How does a small protein grip an exposed strand that offers backbone hydrogen bonds, greasy side chains and nearby positive charges all at once? That is the problem posed by this site on a Streptomyces excisionase, and we approach it with a 94-residue minibinder. Every structure here is computed, and every statement about binding is inferred from those models, with nothing measured.

The target sequence is: MSAVPRVIEPLLYTPEEAAEALRLGRSTVFEEIRLGRLRTVQIGRCRRIPTDYVAEYIDLLKSESAA

The starting binder is: SLRGLRRQKRDLEELLRLLQAIQRKERRARSDGEVEGLRRELAVVMRQHDINVDGPEEVPVRQLLEILISVIEQILADAKVQIVEEEARQAANQ

Predicted complex (target, then binder):
């Protein structure tokens, strides 16, 4: 067994990976990105979603469901 | 293709060097004017490379540089893996 130490740099998702992790459709993910609810970083044709931004999105969803 | 992947890698390496140079200048900045100049320099680089970061309008320059450098390093690591995989695929087909 290898223990993976904490990565100094954040892990990144592609939009498809984020959809899988969040159990959402791809179109839903892109709509949430368009609405600014799921924040991303885009460099040229590459779009990545840092894990911190996924966590922010999950916190947003939790706050909405608690109402 | 290998040619396209290698070009992407070189472009990302150049971008990384540009951002790291700005980061070093930011670490040494002693005034708000210097930081504002570095924000303008960063904005030029971001436009030239089609970089867009979603979030609050006033992301501090330091934080923006840290985010971009981290993202680019991970995309670059992915590109390096893709090059190795494509080299192996082409060798197996020959």
């Amino acid at each position: 067994m290898s223990a993976v130490p904490r990565v100094i740099e954040p892990l990144l998702y592609t939009p498809e990976e984020a959809a899988e992790a969040l159990r959402l459709g791809r179109s839903t993910v892109f709509e949430e990105i368009r609405l600014g609810r799921l924040r991303t970083v885009q460099i040229g044709r590459c779009r990545r979603i840092p894990t911190d931004y996924v966590a922010e999105y999950i916190d947003l969803l939790k706050s909405e469901s608690a109402a | 293709s290998l040619r396209g992947l290698r070009r992407q890698k070189r472009d990302l390496e150049e971008l990384l060097r540009l951002l790291q140079a700005i980061q070093r200048k930011e670490r040494r900045a002693r005034s708000d004017g210097e930081v504002e100049g570095l924000r303008r320099e960063l904005a030029v680089v971001m436009r030239q490379h089609d970089i867009n970061v979603d979030g609050p309008e006033e992301v501090p320059v330091r934080q923006l540089l840290e985010i971009l450098i981290s993202v680019i390093e991970q995309i670059l690591a992915d590109a390096k893996v893709q090059i190795v995989e494509e080299e192996a695929r082409q060798a197996a087909n020959q």

The binder's residues 50 to 54 run alongside the target's Thr40 to Gly44, pairing backbone to backbone. Its third helix lies across the target's Leu12, Val41, Ile43, Cys46 and Arg48. All mutations are in the binder, and each candidate is made from and compared with the template, meaning the best design so far.

We begin with tryptophan in place of both Asp54 and Ile72, and phenylalanine in place of Gln74. Predicted binding is much weaker. In the template, Asp54 hydrogen-bonds to target Thr40, Ile72 rests on target Ile43, and Gln74 bonds to the backbone of target Leu12. The candidate has no reliable placement, so crowding by the rings is only a guess.

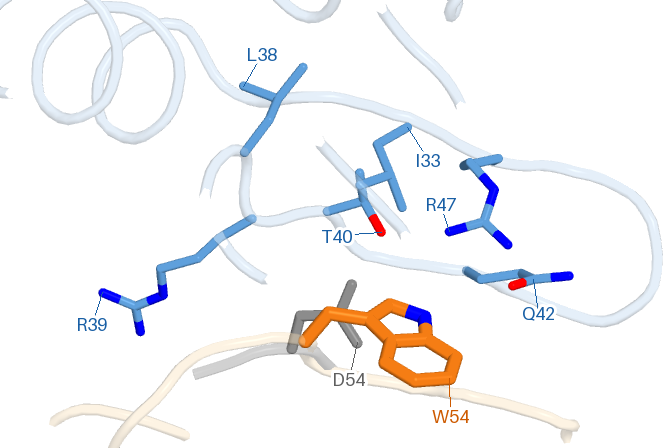
Tryptophan (orange) in place of Asp54 (gray), with target residues including Arg39 and Thr40 in blue. These views use one predicted model apiece and draw its polar contacts as dashes; a bond that most other predictions lack is treated as absent in the text.

With asparagine in place of Val71, the modelled interaction gets weaker. This third-helix valine nestles among the target's Leu12, Val41, Ile43 and Arg48. The new pose is uncertain, but an amide probably pays to shed its water in such a greasy spot.

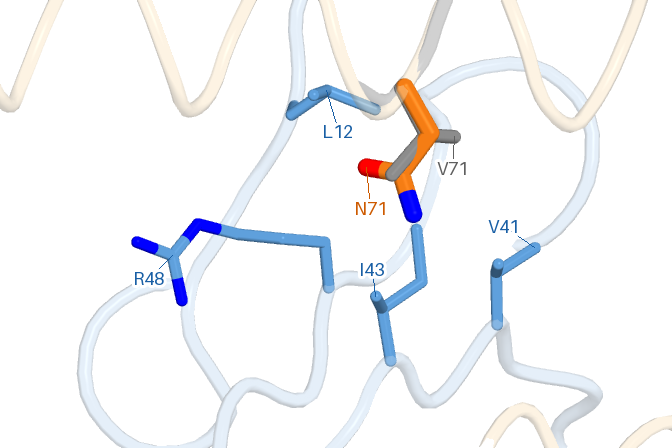
Asparagine in place of Val71, laid onto the template's pose, with target Leu12, Val41, Ile43 and Arg48.

Arginine in place of Gln74 leaves predicted binding about the same. It preserves both the packing and the backbone hydrogen bond with target Leu12, and adds a salt bridge to target Glu17. The cost of ordering a long side chain may offset that bridge, and the template keeps glutamine.

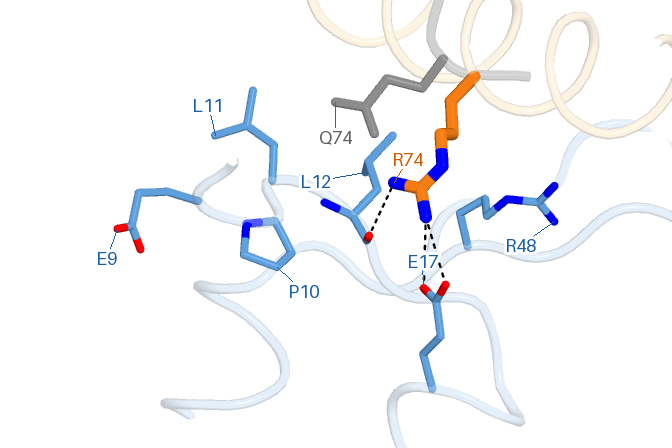
Arginine in place of Gln74, with target Leu12, Glu17 and Arg48.

Next come glutamine in place of Asp50, aspartate in place of Ser70 and tyrosine in place of Ile72. The set is computed to be unfavorable. Originally, Asp50 pairs its backbone with target Gly44, Ser70 grazes target Pro10, and Ile72 meets target Ile43. Without a dependable new pose, we cannot assign blame.

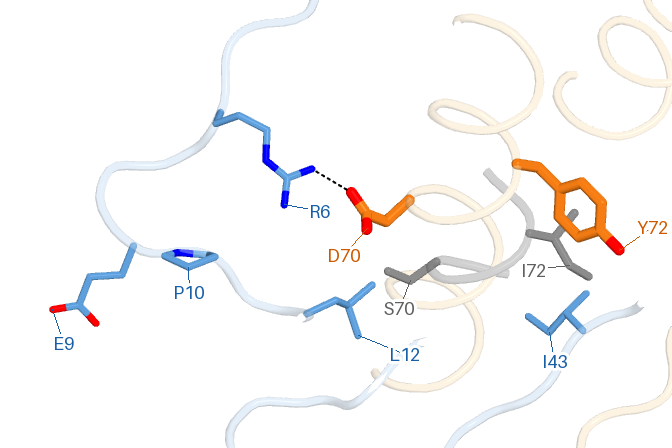
Aspartate in place of Ser70 and tyrosine in place of Ile72, with target Glu9, Pro10 and Ile43.

Now put threonine in place of Asp54. The modelled interaction gets much stronger. This loop residue, just past the binder's strand, still leans on target Arg39 and pairs backbones with target Thr40. Its other hydrogen bond to Thr40 now goes to that residue's backbone, and its own backbone bonds to Arg39. The binder's Asp50 also settles against target Gly44. Threonine may suit the extended chain better, as branched side chains often do. This candidate becomes the template.

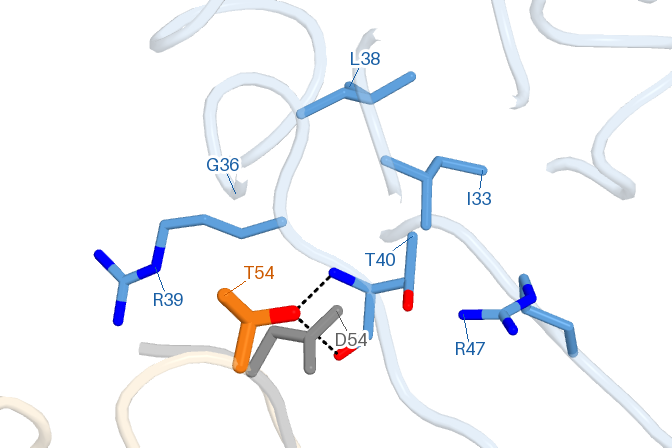
Threonine in place of Asp54, with target Leu38, Arg39 and Thr40.

With serine in place of Asp50 and leucine in place of Gln74, predicted binding is far weaker. Serine keeps the backbone bond to target Gly44 but loses the packing there. Leucine touches target Leu11 and Leu12, yet cannot make the hydrogen bonds that glutamine offers target Leu12 and Arg48 in this template. The salt bridge from binder Asp78 to target Arg48 also goes, suggesting that a polar network has come apart.

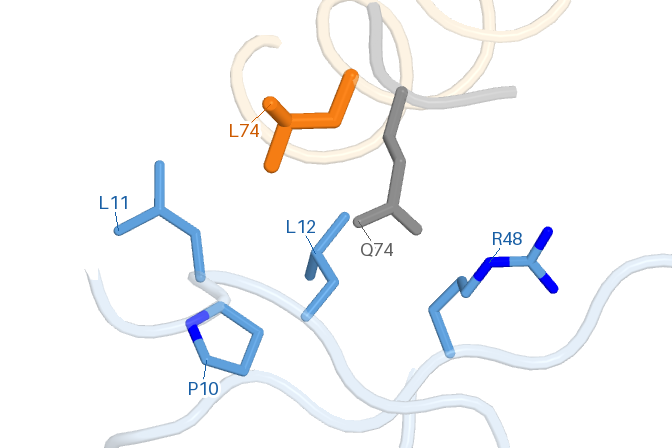
Leucine in place of Gln74, with target Leu11, Leu12 and Arg48.

Aspartate in place of both His49 and Ile75 is computed to be highly unfavorable. His49, in the second helix, skims target Ile43 and Gly44, while Ile75 sits against target Cys46. Burying charge here is plausibly costly, though the candidate yields no trustworthy arrangement to inspect.

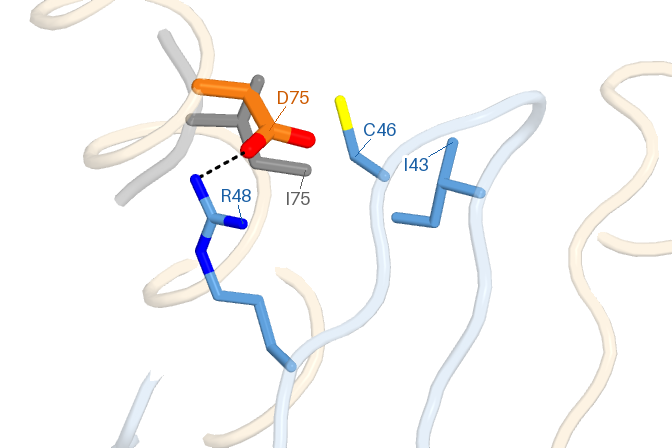
Aspartate in place of Ile75, with target Ile43, Cys46 and Arg48.

Take aspartate in place of Leu68 and serine in place of Ile75. The modelled interaction gets much weaker. In the template, these third-helix residues brush target Val41 and contact target Cys46, respectively. The new placement is unresolved; polar groups may spoil the helix's hydrophobic face or the binder's own core.

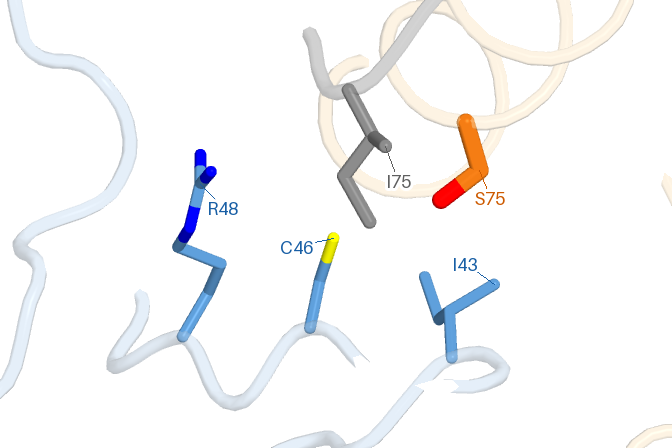
Serine in place of Ile75, with target Ile43, Cys46 and Arg48.

Another candidate has tyrosine in place of both Glu58 and Gln74, with valine in place of Ile75. Predicted binding is far weaker. The loop residue Glu58 only grazes target Arg39, whereas Gln74 bonds to target Leu12 and Arg48, and Ile75 meets target Cys46. No clear pose emerges, and the effects cannot be separated.

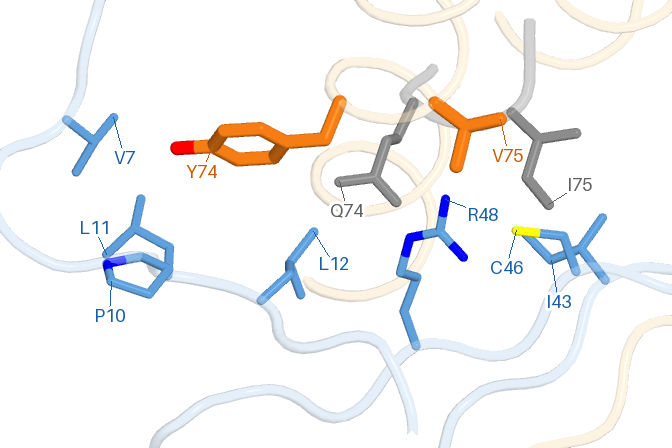
Tyrosine in place of Gln74 and valine in place of Ile75, with target Leu12, Cys46 and Arg48.

Threonine in place of Asp78 makes the modelled interaction weaker. From the third helix, aspartate forms a salt bridge with target Arg48, while threonine finds no lasting partner. Because this mutation comes alone, we can reasonably infer that the charge pair contributes.

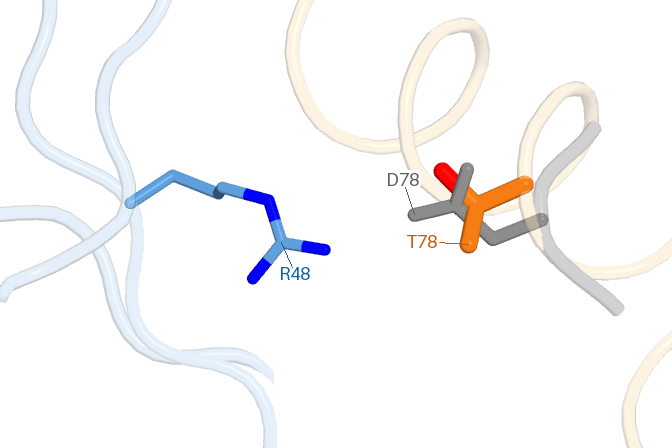
Threonine in place of Asp78, with target Arg48.

Leucine in place of His49 is computed to be strongly unfavorable. The histidine's faint contact with target Ile43 and Gly44 disappears, and binder Asp50 stops resting on that glycine. Such small changes hardly explain so large an effect; perhaps histidine shapes the turn into the binder's strand.

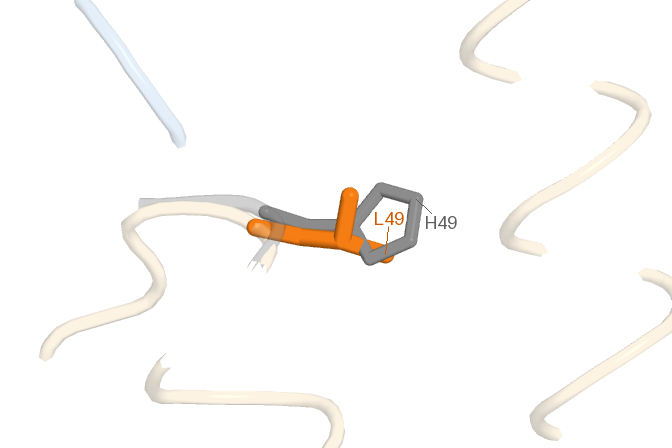
Leucine in place of His49, with no target residue near enough to draw.

With valine in place of Ile51 and asparagine in place of Gln74, predicted binding is stronger. Valine, in the strand, keeps the contact with target Ile43. Asparagine still touches target Leu12 and hydrogen-bonds to target Arg48, but gives up the bond to that leucine's backbone. The contacts do not explain the gain, and both mutations enter the template.

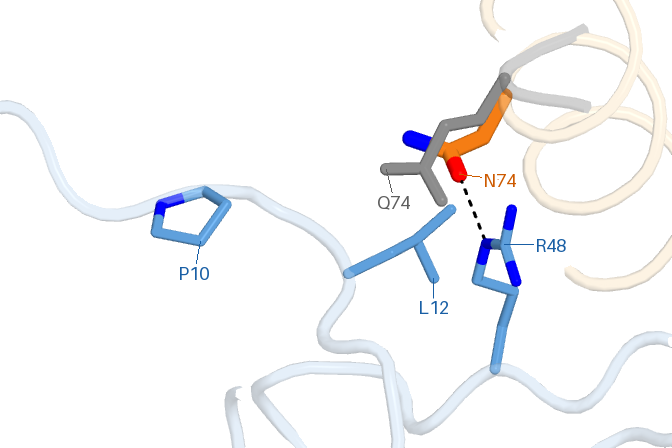
Asparagine in place of Gln74, with target Pro10, Leu12 and Arg48.

Now consider arginine in place of Gly55, valine in place of Glu66 and lysine in place of Glu73. The modelled interaction gets stronger. Where the loop glycine scarcely reaches target Arg39, arginine lies against it despite their like charges, and hydrogen-bonds to the backbone of target Gly36. Binder positions 66 and 73 make no persistent target contact before or after, but could act through overall charge, so the credit stays with the set. All three are carried forward.

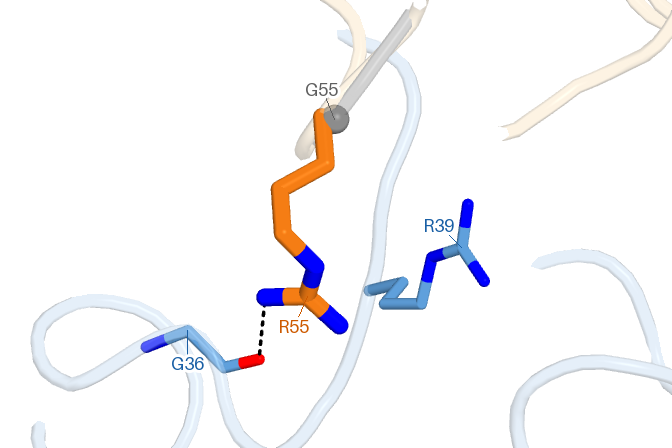
Arginine in place of Gly55, with target Gly36 and Arg39.

Aspartate in place of Leu15, alanine in place of Val51 and phenylalanine in place of Leu68 together make predicted binding much weaker. Leu15, in the first helix, presses on target Ile43, which aspartate hardly reaches. Alanine still meets that isoleucine, and phenylalanine gains packing on it and on target Val41. The added contact may be outweighed by charge and altered sizes within a hydrophobic cluster.

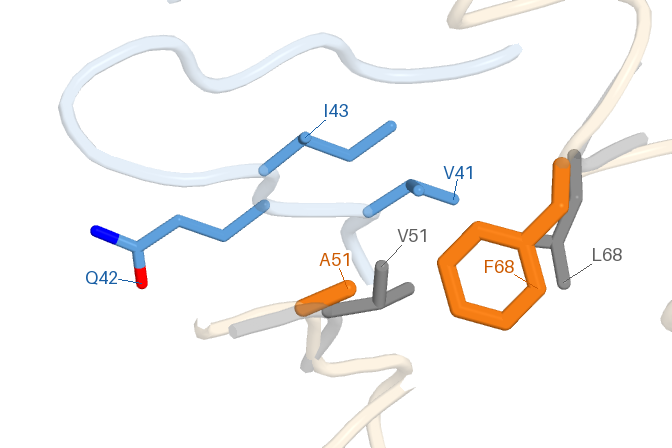
Alanine in place of Val51 and phenylalanine in place of Leu68, with target Val41, Gln42 and Ile43.

Methionine in place of Ile67 is computed to be roughly neutral. It turns the third helix's glancing contact with target Val41, Pro50 and Tyr53 into fuller packing, perhaps at a cost in flexibility. The template is unchanged.

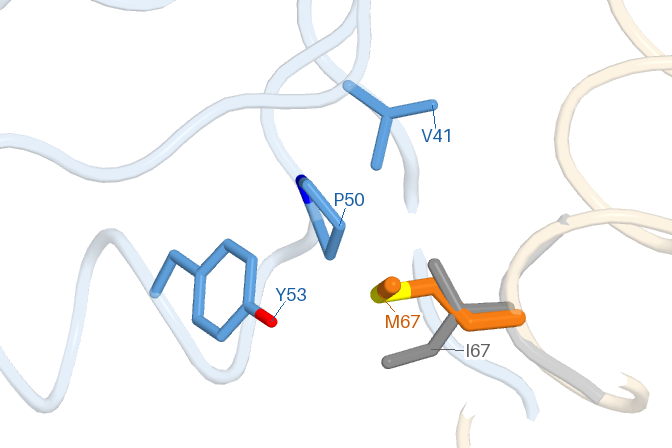
Methionine in place of Ile67, with target Val41, Pro50 and Tyr53.

With arginine in place of Gln8, the modelled interaction holds about steady. This first-helix position trades a light touch on target Cys46 for a hydrogen bond to the backbone of target Ile43. Water may serve that backbone equally well, and the mutation is not kept.

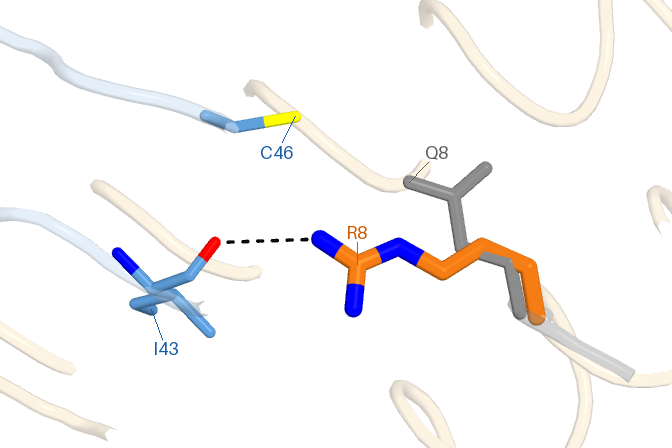
Arginine in place of Gln8, with target Ile43 and Cys46.

Then we have arginine in place of Glu14, glutamate in place of Gln48 and glutamine in place of Asn74. Predicted binding is essentially unchanged. The first two positions have no stable target contact either way, and both amides at 74 engage target Leu12 and Arg48. Binder Leu15 and Ile75 lose their packing on target Ile43 and Arg48, respectively, without evident net cost. The template stays.

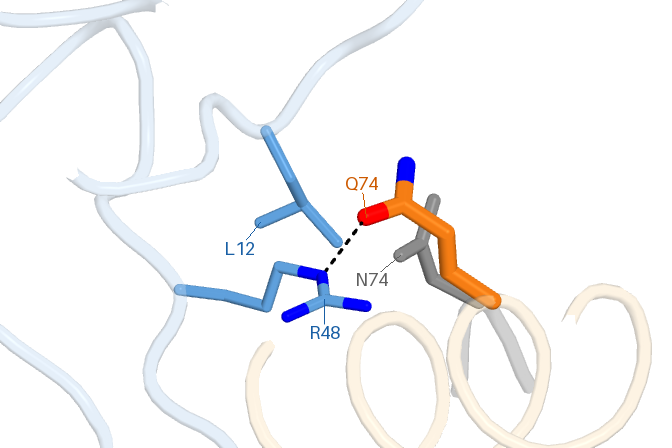
Glutamine in place of Asn74, with target Leu12 and Arg48.

Aspartate in place of Val59 leaves the modelled interaction much as it is. The loop valine only skims target Arg39 and Tyr53, whereas aspartate forms a salt bridge with the first and hydrogen-bonds to and rests on the second. Binder Val53 and Ile67 also gain packing nearby. Repulsion from target Glu56 may cancel these gains, and valine remains.

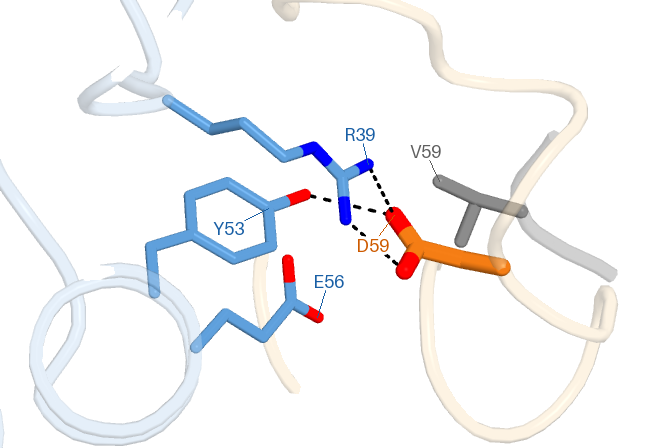
Aspartate in place of Val59, with target Arg39, Tyr53 and Glu56.

The best design in the series therefore carries Val51, Thr54, Arg55, Val66, Lys73 and Asn74. Its interface is modelled with confidence, and its predicted binding is much stronger than that of the start.

Its sequence is: SLRGLRRQKRDLEELLRLLQAIQRKERRARSDGEVEGLRRELAVVMRQHDVNVTRPEEVPVRQLLVILISVIKNILADAKVQIVEEEARQAANQ

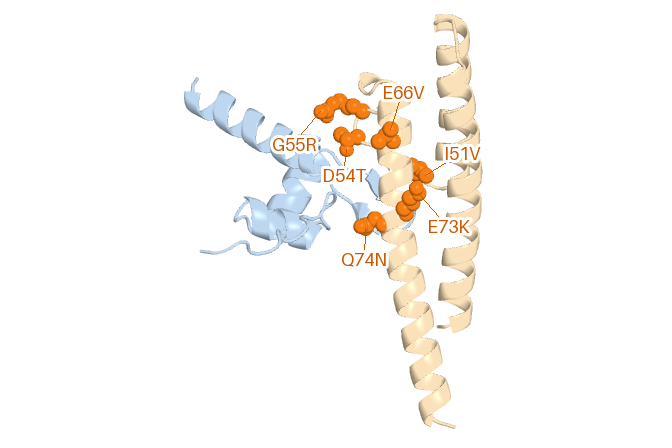
The whole final complex, with the target pale blue, the binder pale orange and side chains that differ from the start as orange spheres.

So what does this target want? The predictions favor a binder whose residues 50 to 54 pair with the backbone of target Gly44, Gln42 and Thr40, with histidine kept at 49 and threonine at 54, the clearest single gain. Arginine fits at binder position 55, though its support comes from a combined change.

They also favor aliphatic side chains at binder positions 15, 51, 53, 71, 72 and 75, covering the patch around target Val41 and Ile43. Target Arg48 is well served by aspartate at binder position 78 and a hydrogen-bonding side chain, such as asparagine or glutamine, at 74.

The predictions argue against asparagine at binder position 71 and against losing the charge at 78. Less directly, since these come in combinations, they disfavor polar residues at 15, 68 or 75, large rings at 72 or 74, and leucine at 74. And extra contacts around the rim, even salt bridges, need not make predicted binding any stronger.